Side-chain substitutions in a minibinder against an ACT domain-containing protein

The target was an ACT domain-containing protein from Ceratopteris richardii.

Target sequence: MNGHHGAAMPDDAQGRADYPVVEVTSMANRTWRVKIMCGTRPRMLQSLIEGIENAGLLLNHVDVSVREEIINLYVVGSLQDGDGIATTIEAATFRESLLQIIHNEMAI

Starting minibinder: MLSIEERAERFIKFLVNYKDDKEDVKEISNPSLNEKGELYFIALIETSKGLLYFVMIFTYNEETDENRLIIVGKTKTKEEAEKILEEAKQ

Backbone model:
Amino acid sequence: MNGHHGAAMPDDAQGRADYPVVEVTSMANRTWRVKIMCGTRPRMLQSLIEGIENAGLLLNHVDVSVREEIINLYVVGSLQDGDGIATTIEAATFRESLLQIIHNEMAI
Amino acid sequence: MLSIEERAERFIKFLVNYKDDKEDVKEISNPSLNEKGELYFIALIETSKGLLYFVMIFTYNEETDENRLIIVGKTKTKEEAEKILEEAKQ
């Protein structure tokens, strides 16, 4: 029961299936799963993939579908140790960067 | 009416480089359609890291107009891609 958190609910947008969803999940062996659902725009998929790669992930698996102008993107990627050090991902920061990419592409 | 192979080619070109240029997709090879309607193939694509072979599975759902692409491998040689392709068909 936290009234502060309810003030900016996404449901206020009245769009149900097409407002953005971004889930990022850490898995074993420096592997991450990214799940995104958002509207399609000309640069959206490219920008999201670049954002995921810029976080340091080598993409092992990509599953993308488009239906009714909605992208569903599922990515599994692994952090690489080839540079010898210490690339890490902080989940909340990573998730927010992907949400920011979506918001920027939707505003154009 | 587009064949599933034509749909896959158009969708890959849409995904790979929205700015352009069909030249980035250099080759689509080894197509195989199974009884579930899944098209397995290899695409040779120019990327920022050079030419790479991608092992792909494409489906199209006529009822929902949904295109779906799964990339299950990325390799430097076609031989490696062919091995991954055959494993994916299992």
């Amino acid at each position: 029961m936290n009234g502060h958190h309810g003030a900016a609910m996404p449901d206020d947008a009245q769009g149900r299936a097409d407002y953005p969803v971004v889930e990022v999940t850490s898995m074993a062996n420096r592997t991450w799963r990214v799940k995104i659902m958002c509207g399609t725009r000309p640069r959206m998929l490219q920008s999201l993939i670049e954002g995921i790669e810029n976080a340091g992930l080598l993409l092992n698996h990509v599953d993308v579908s488009v239906r009714e102008e909605i992208i569903n993107l599922y990515v599994v990627g692994s952090l690489q140790d080839g540079d010898g050090i210490a690339t890490t991902i902080e989940a909340a920061t990573f998730r927010e960067s992907l949400l920011q990419i979506i918001h920027n592409e939707m505003a154009i | 009416m587009l064949s599933i192979e034509e749909r896959a080619e158009r969708f890959i070109k849409f995904l790979v480089n929205y700015k352009d240029d069909k030249e980035d997709v250099k080759e689509i090879s080894n197509p195989s359609l199974n009884e579930k309607g899944e098209l397995y193939f290899i695409a040779l694509i120019e990327t920022s890291k050079g030419l790479l072979y991608f092992v792909m599975i494409f489906t199209y759902n006529e009822e929902t107009d949904e295109n779906r692409l799964i990339i299950v491998g990325k390799t430097k040689t076609k031989e490696e891609a062919e091995k991954i392709l055959e494993e994916a068909k299992q």

All structures and outcomes here were computed, and only experiments could confirm them.

The first trial made N67Y+I71Q in the binder's fifth strand. Asn67 and Ile71 formed backbone hydrogen bonds with target Val66 and Val62, respectively, and Ile71 also rested against Val62. The variant scored about level with the start, which remained the current lead. Both bonds survived, as main-chain pairing can with many side chains, but Gln71 lost the packing and binder Glu66 lost its hydrogen bond to target Ser65.

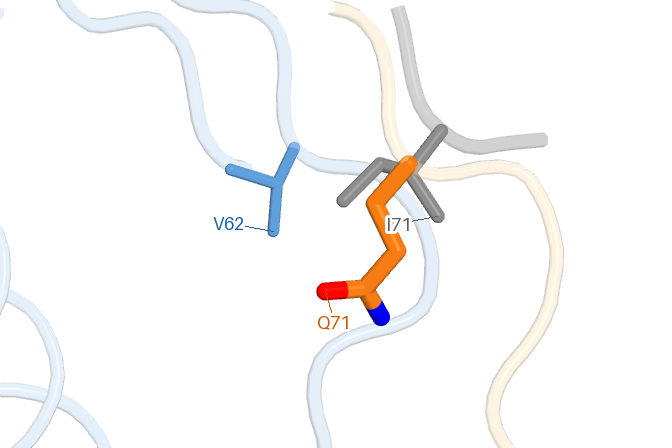
I71Q beside target Val62, with the old side chain in gray, the new one in orange and the target in blue. These views use one predicted model apiece and draw its polar contacts as dashes; the text follows the consensus of the predictions, so the two can differ.

Trial 2, L69V+I71R, changed Leu69, backbone-paired with target Val64, and Ile71, opposite target Val62. It underperformed in silico. The pairing and the contact with Val62 persisted, so the contacts offered no clear explanation.

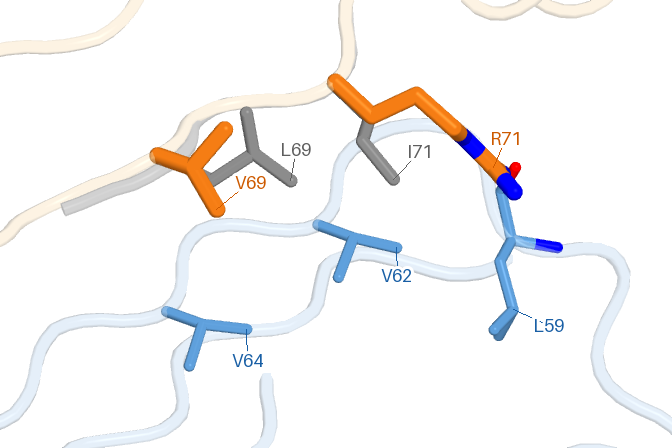
L69V+I71R near target Leu59, Val62 and Val64.

In trial 3, N67H+L69M replaced the strand residues paired with target Val66 and Val64. The modelled interface improved, and this became the current lead. Both backbone bonds remained, and Met69 now nestled against Val64. Added nonpolar contact may have helped, but neither substitution was tested alone.

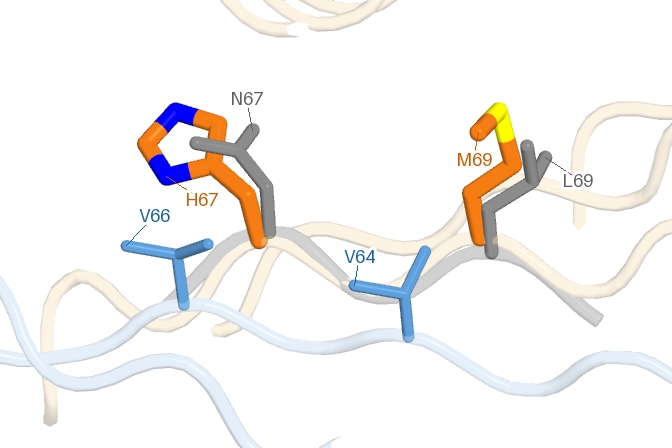
N67H+L69M opposite target Val64 and Val66.

Trial 4 combined T64S+I71F. Thr64, in a binder loop, lay against target Arg67, and Ile71 against target Val62. The pair was computed to be unfavorable. Ser64 and Phe71 kept the same partners, leaving the cause unclear.

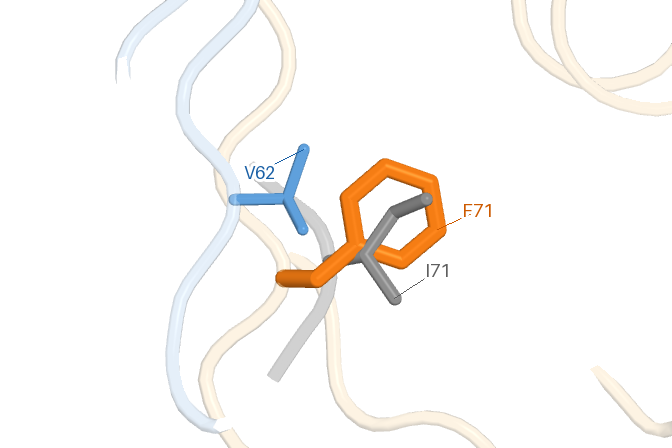
I71F next to target Val62.

Trial 5, E66Q+I70F, altered strand residues Glu66, which touched target Ser65 and Arg67, and Ile70, which touched target Asp63. It scored below the current lead. Those contacts persisted and Phe70 also reached target His61, but the binder shifted and its Tyr18 left target Pro42. Removing a negative charge near Arg67 or adding a bulky ring could have been responsible.

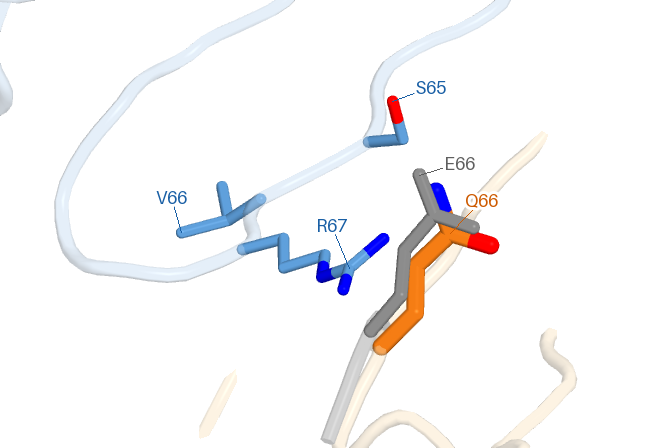
E66Q alongside target Ser65, Val66 and Arg67.

Trial 6 introduced L15M+V16F+S48Q. In the binder's first helix, Leu15 contacted target Leu45 and Val16 only grazed target Gln46, while loop residue Ser48 had no stable partner. The combination was predicted to strengthen binding and became the current lead.

Met15 lay against target Leu45 and Ile71 and made a backbone bond with target Gln46. Phe16 covered target Leu45, Gln46 and Ile49, with a backbone hydrogen bond to target Arg43. Gln48 met target Glu50 and hydrogen-bonded to target Asn54. Although binder Tyr18 left target Pro42, the unchanged binder Phe14 settled against target Arg41 and Pro42 and bonded to the Arg43 backbone. Fuller coverage of the target's nonpolar helix face probably helped seat this region, though the credit belongs to the substitutions as a group.

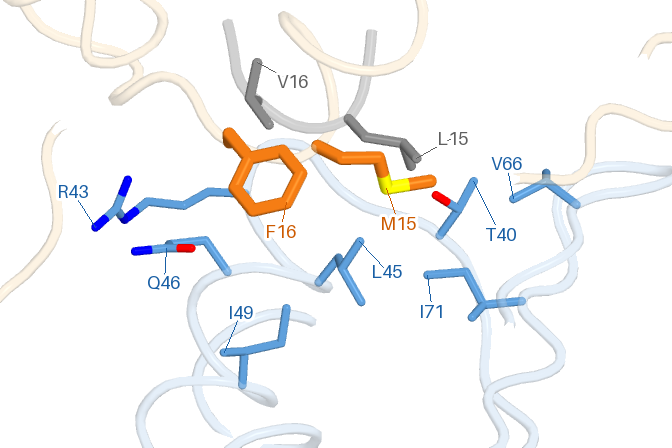
L15M+V16F among target Arg43, Leu45, Gln46, Ile49 and Ile71.

Trial 7, F14V+Q48L, replaced the ring lying on target Arg41 and Pro42 and the amide bonded to target Asn54. The modelled interface deteriorated sharply. Neither new residue held a lasting contact, and the backbone bonds from binder Met15 and Phe16 disappeared too. Valine was probably too short to reach the target loop, and leucine's side chain cannot hydrogen-bond.

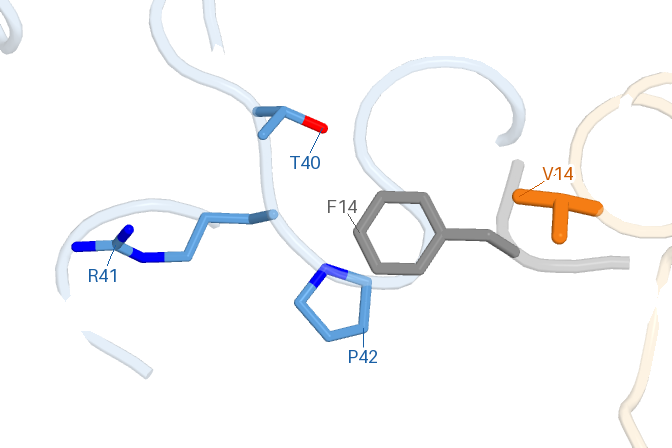
F14V beside target Thr40, Arg41 and Pro42.

Trial 8 made Y18W+E66P, where loop residue Tyr18 had leaned on target Arg43 and Glu66 on target Ser65 and Arg67. It scored far below the current lead. Trp18 still met Arg43, and binder Thr64 gained a backbone bond to Arg67, but Pro66 lost Ser65 and binder residues 14 to 16 lost their backbone bonds to the target. Proline, which restricts the main chain and lacks an amide hydrogen, may have distorted the strand, or the larger ring may have displaced the helix.

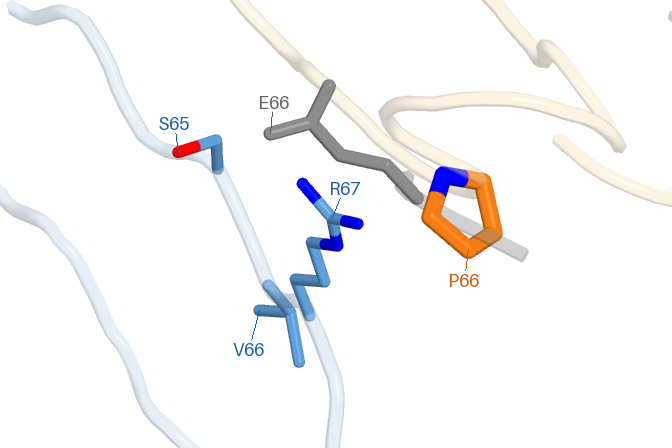
E66P facing target Ser65, Val66 and Arg67.

In trial 9, M69L+K74A changed Met69, which lay against target Val64, and Lys74, a strand residue salt-bridged to target Glu53. Predicted binding was essentially unchanged, and the variant was not kept. Leu69 preserved both pairing and packing with Val64, while Ala74 lost the bridge. Either that bridge mattered little or the leucine offset its loss.

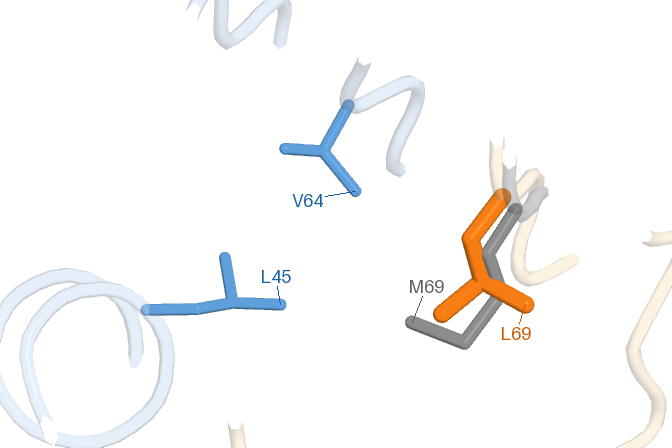
M69L near target Leu45 and Val64.

Trial 10, F14Q+R68A, replaced Phe14, on the target's Arg41 to Arg43 loop, and strand residue Arg68, salt-bridged to target Asp63. It was computed to be strongly unfavorable. Gln14 merely brushed target Pro42, Ala68 kept only its contact with target Ser65, and binder Met15 and Phe16 lost their backbone bonds. The resemblance to trial 7 suggested that Phe14 supported its neighbors, although losing the bridge may also have cost something.

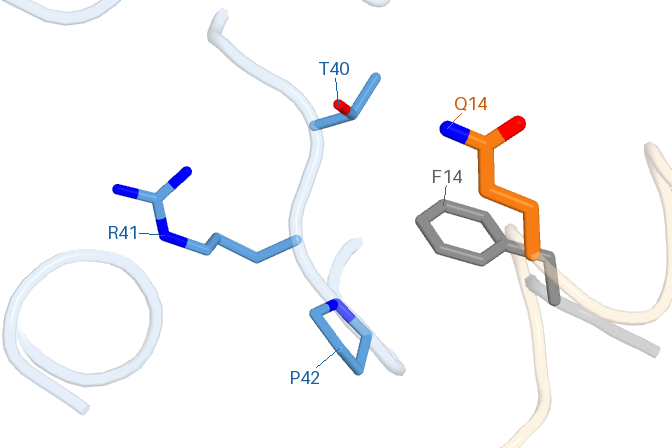
F14Q next to target Thr40, Arg41 and Pro42.

Trial 11 brought in Q48E+H67R+M69K. Gln48 had contacted target Glu50 and Asn54, while His67 and Met69 paired with target Val66 and Val64. The variant underperformed by a wide margin in silico. It could not be placed reliably on the target, so its contacts were unknown. An acid near Glu50 and a charged lysine against nonpolar Val64 were both plausible liabilities.

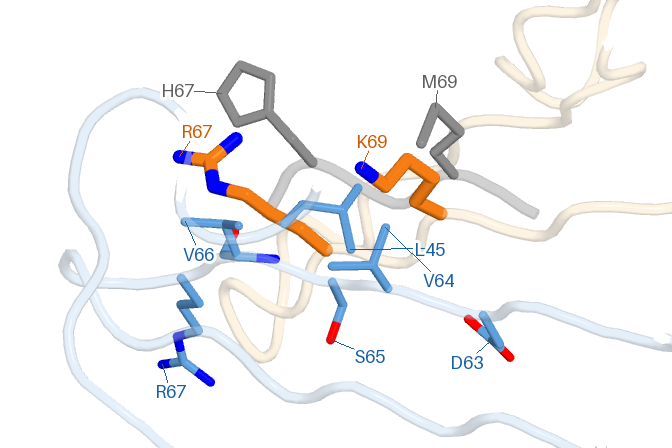
H67R+M69K, overlaid on the earlier design's pose, near target Leu45 and Asp63 through Arg67.

Trial 12, F16L+K74R, exchanged the ring covering target Leu45, Gln46 and Ile49 and the lysine paired with target Glu53. It scored about the same as the current lead, which stayed in place. Arg74 kept the bridge, while Leu16 lost Ile49 and the bond to target Arg43. That arginine traded binder Tyr18 and Asp24 for a salt bridge with binder Asp20, and binder Gln48 lost its bond to target Asn54. Leucine perhaps retained enough nonpolar coverage.

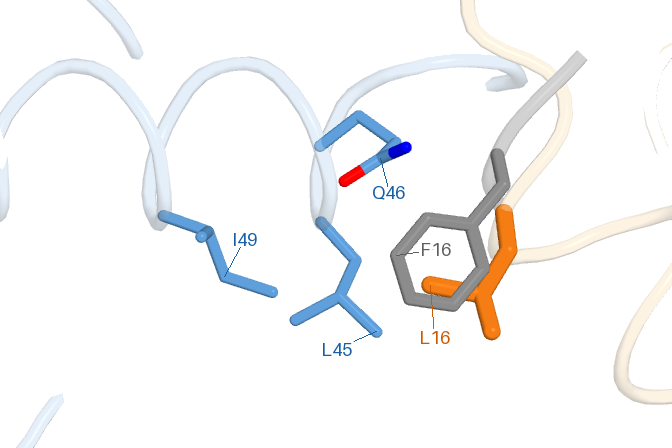
F16L over target Leu45, Gln46 and Ile49.

Trial 13 made Y18F+T64V+E66F, removing polar groups from residues that touched target Arg43, Ser65 and Arg67. This was predicted to weaken binding. The new side chains kept their partners, but binder Phe14, Met15 and Gln48 lost hydrogen bonds to the target. Purely nonpolar groups may have been poor company for these polar target residues.

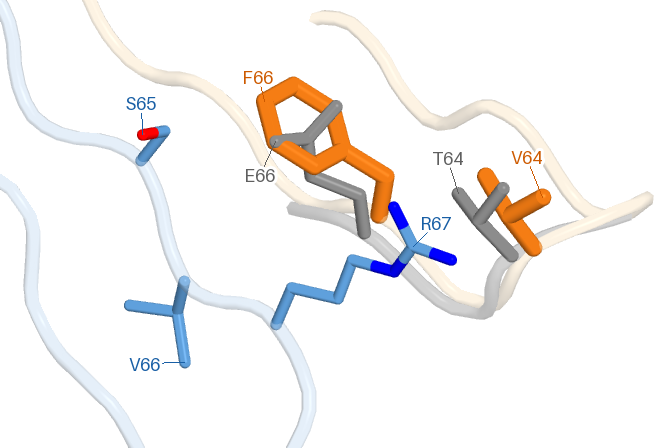
T64V+E66F beside target Ser65, Val66 and Arg67.

In trial 14, Y18E+K19E changed the binder loop where Tyr18 met target Arg43 and Lys19 skimmed target Ile108. The computed effect was neutral, and the pair was not carried forward. Glu18 formed a salt bridge with Arg43 and Glu19 reached target Pro42. These gains may have been cancelled as binder Met15 lost its bond to target Gln46 and binder Thr64 left target Arg67.

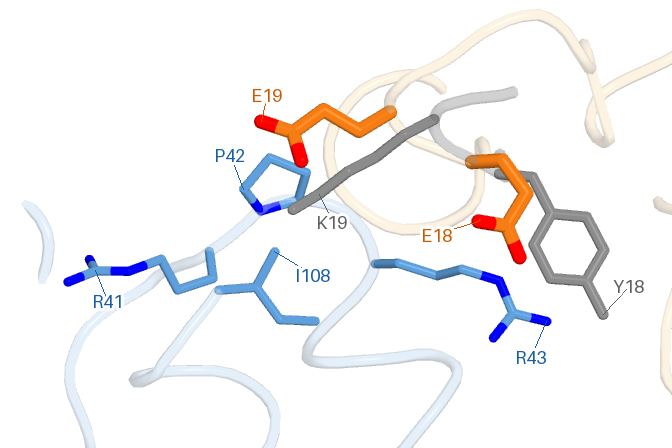
Y18E+K19E near target Arg41, Pro42, Arg43 and Ile108.

Trial 15, F14W+I71L, enlarged the ring on target Arg41 and Pro42 and altered the branching opposite target Val62. The modelled interface deteriorated. Leu71 kept the strand contacts, but Trp14 moved to target Thr40 and Val66 and gave up the bond with target Arg43. Binder Met15 and Phe16 also lost contacts, although binder Lys49 gained a bridge to target Glu53. Tryptophan may have been too large to sit as phenylalanine had.

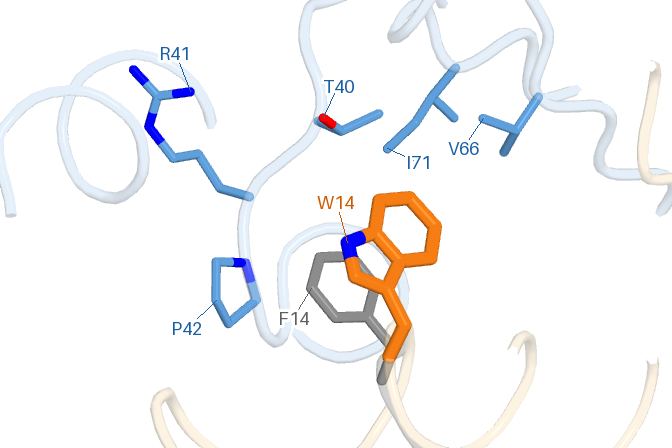
F14W among target Thr40, Arg41, Pro42, Val66 and Ile71.

Trial 16 paired Y18E+M69L, replacing the tyrosine against target Arg43 and the methionine against target Val64. It outperformed the current lead in silico and took its place. Glu18 salt-bridged to Arg43, which released binder Asp24 and the Phe16 backbone, while Leu69 kept the Val64 contacts. Charge pairing was a plausible contributor, but each substitution had earlier appeared in a neutral trial with a different partner, so neither could take sole credit.

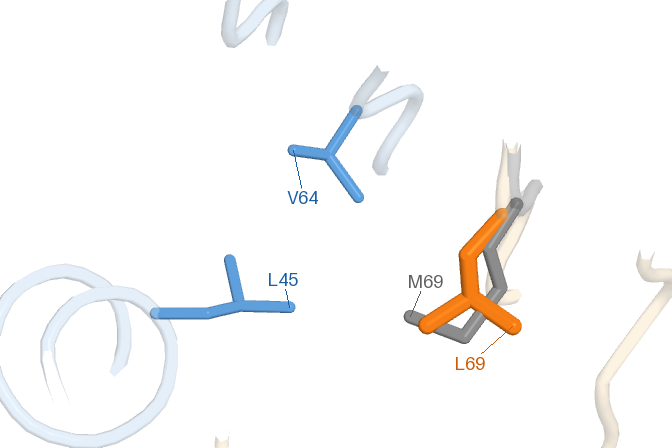
M69L beside target Leu45 and Val64.

Trial 17 introduced F14M+E18K+H67K. Phe14 had spanned target Thr40 to Arg43, Glu18 had bridged to Arg43, and His67 had paired with target Val66. The set was computed to be unfavorable. Lys67 kept the backbone bond, but Met14 hardly reached target Pro42 and Lys18 made only glancing contact with Arg43. Losing the ring and bringing like charges together were both likely costs.

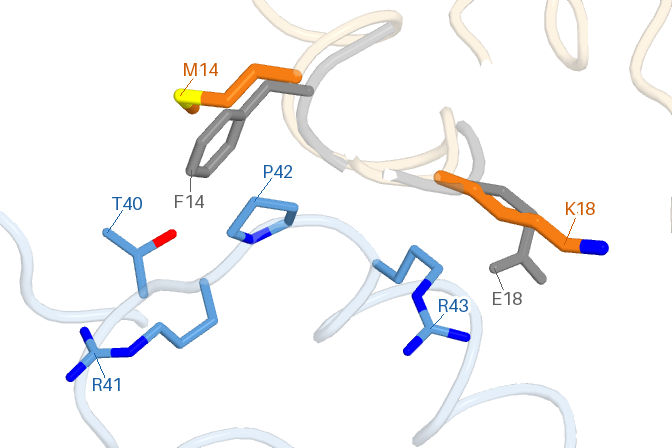
F14M+E18K along target Thr40 through Arg43.

Trial 18, F14I+N17W, changed Phe14 on the same target loop and Asn17, a binder loop residue just within reach of target Arg43. It scored below the current lead. Trp17 found target Gln46, but Ile14 only grazed target Pro42, and binder Met15, Phe16 and Glu18 each lost some packing. A branched aliphatic side chain seemed again a poor stand-in for a flat ring, though the tryptophan may also have crowded its neighbors.

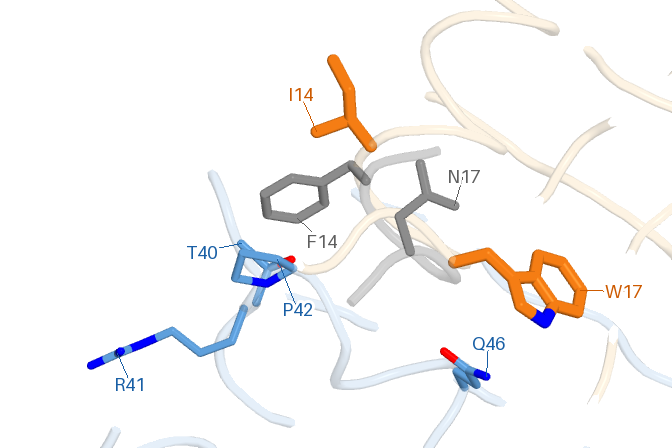
F14I+N17W near target Thr40, Arg41, Pro42 and Gln46.

In trial 19, F16H+L69Y replaced Phe16, on target Leu45, Gln46 and Ile49, and Leu69, on target Val64. It was predicted to weaken binding greatly. Tyr69 kept the Val64 contacts, but His16 had no stable partner and the binder shifted. Its Phe14 left target Thr40 and Arg41 for target Val66, its Phe11 lost Val66, and its Glu66 gained a bond to target Ser65. Histidine was probably too polar for the helix patch, and tyrosine's bulk may have added to the displacement.

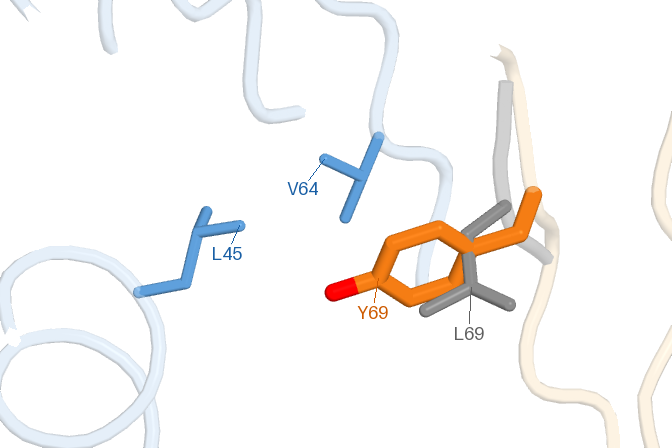
L69Y next to target Leu45 and Val64.

The best design overall came from trial 16 and scored far above the start, with a confidently predicted interface. It carried L15M+V16F+Y18E+S48Q+N67H, position 69 having returned to leucine.

Final minibinder: MLSIEERAERFIKFMFNEKDDKEDVKEISNPSLNEKGELYFIALIETQKGLLYFVMIFTYNEETDEHRLIIVGKTKTKEEAEKILEEAKQ

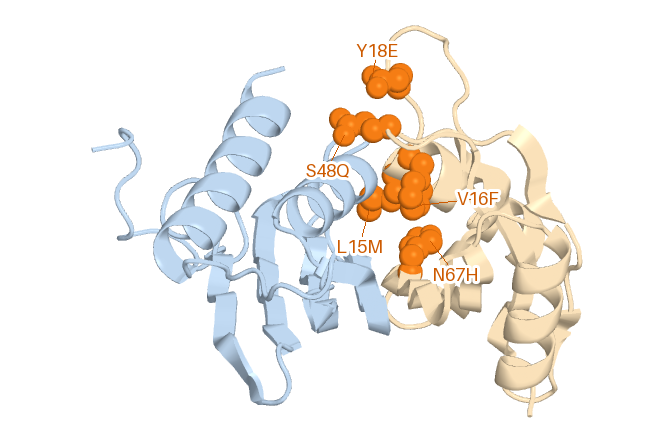
The final complex, with the target in pale blue, the binder in pale orange and side chains that differ from the start as orange spheres.

The predictions favored a binder that paired a strand with the target's Val62 to Val66 stretch while covering the nearby loop and helix. Binder positions 67, 69 and 71 supplied the backbone bonds, which survived many substitutions and so did not by themselves distinguish better designs. The preferred set was His67, leucine or methionine at 69, and Ile71. Around them, binder Phe11 covered target Val66, Thr64 and Glu66 met target Arg67, and Arg68 and Ile70 met target Asp63.

On the helix side, the predictions favored binder Phe14 against target Thr40 to Pro42. Every variant replacing it fared worse, though each also carried another substitution. They also favored Met15 and a sizeable nonpolar residue at 16, phenylalanine or leucine, over target Leu45, with an acid at 18 facing target Arg43 and a neutral amide at 48 beside target Glu50. The bridge from binder Lys74 appeared less important. The choices to avoid, all inferred from combined substitutions, were proline in the pairing strand, bulky rings at 66 or 69 to 71, polar or charged groups at 16 and 69, and like charges facing target Arg43 or Glu50.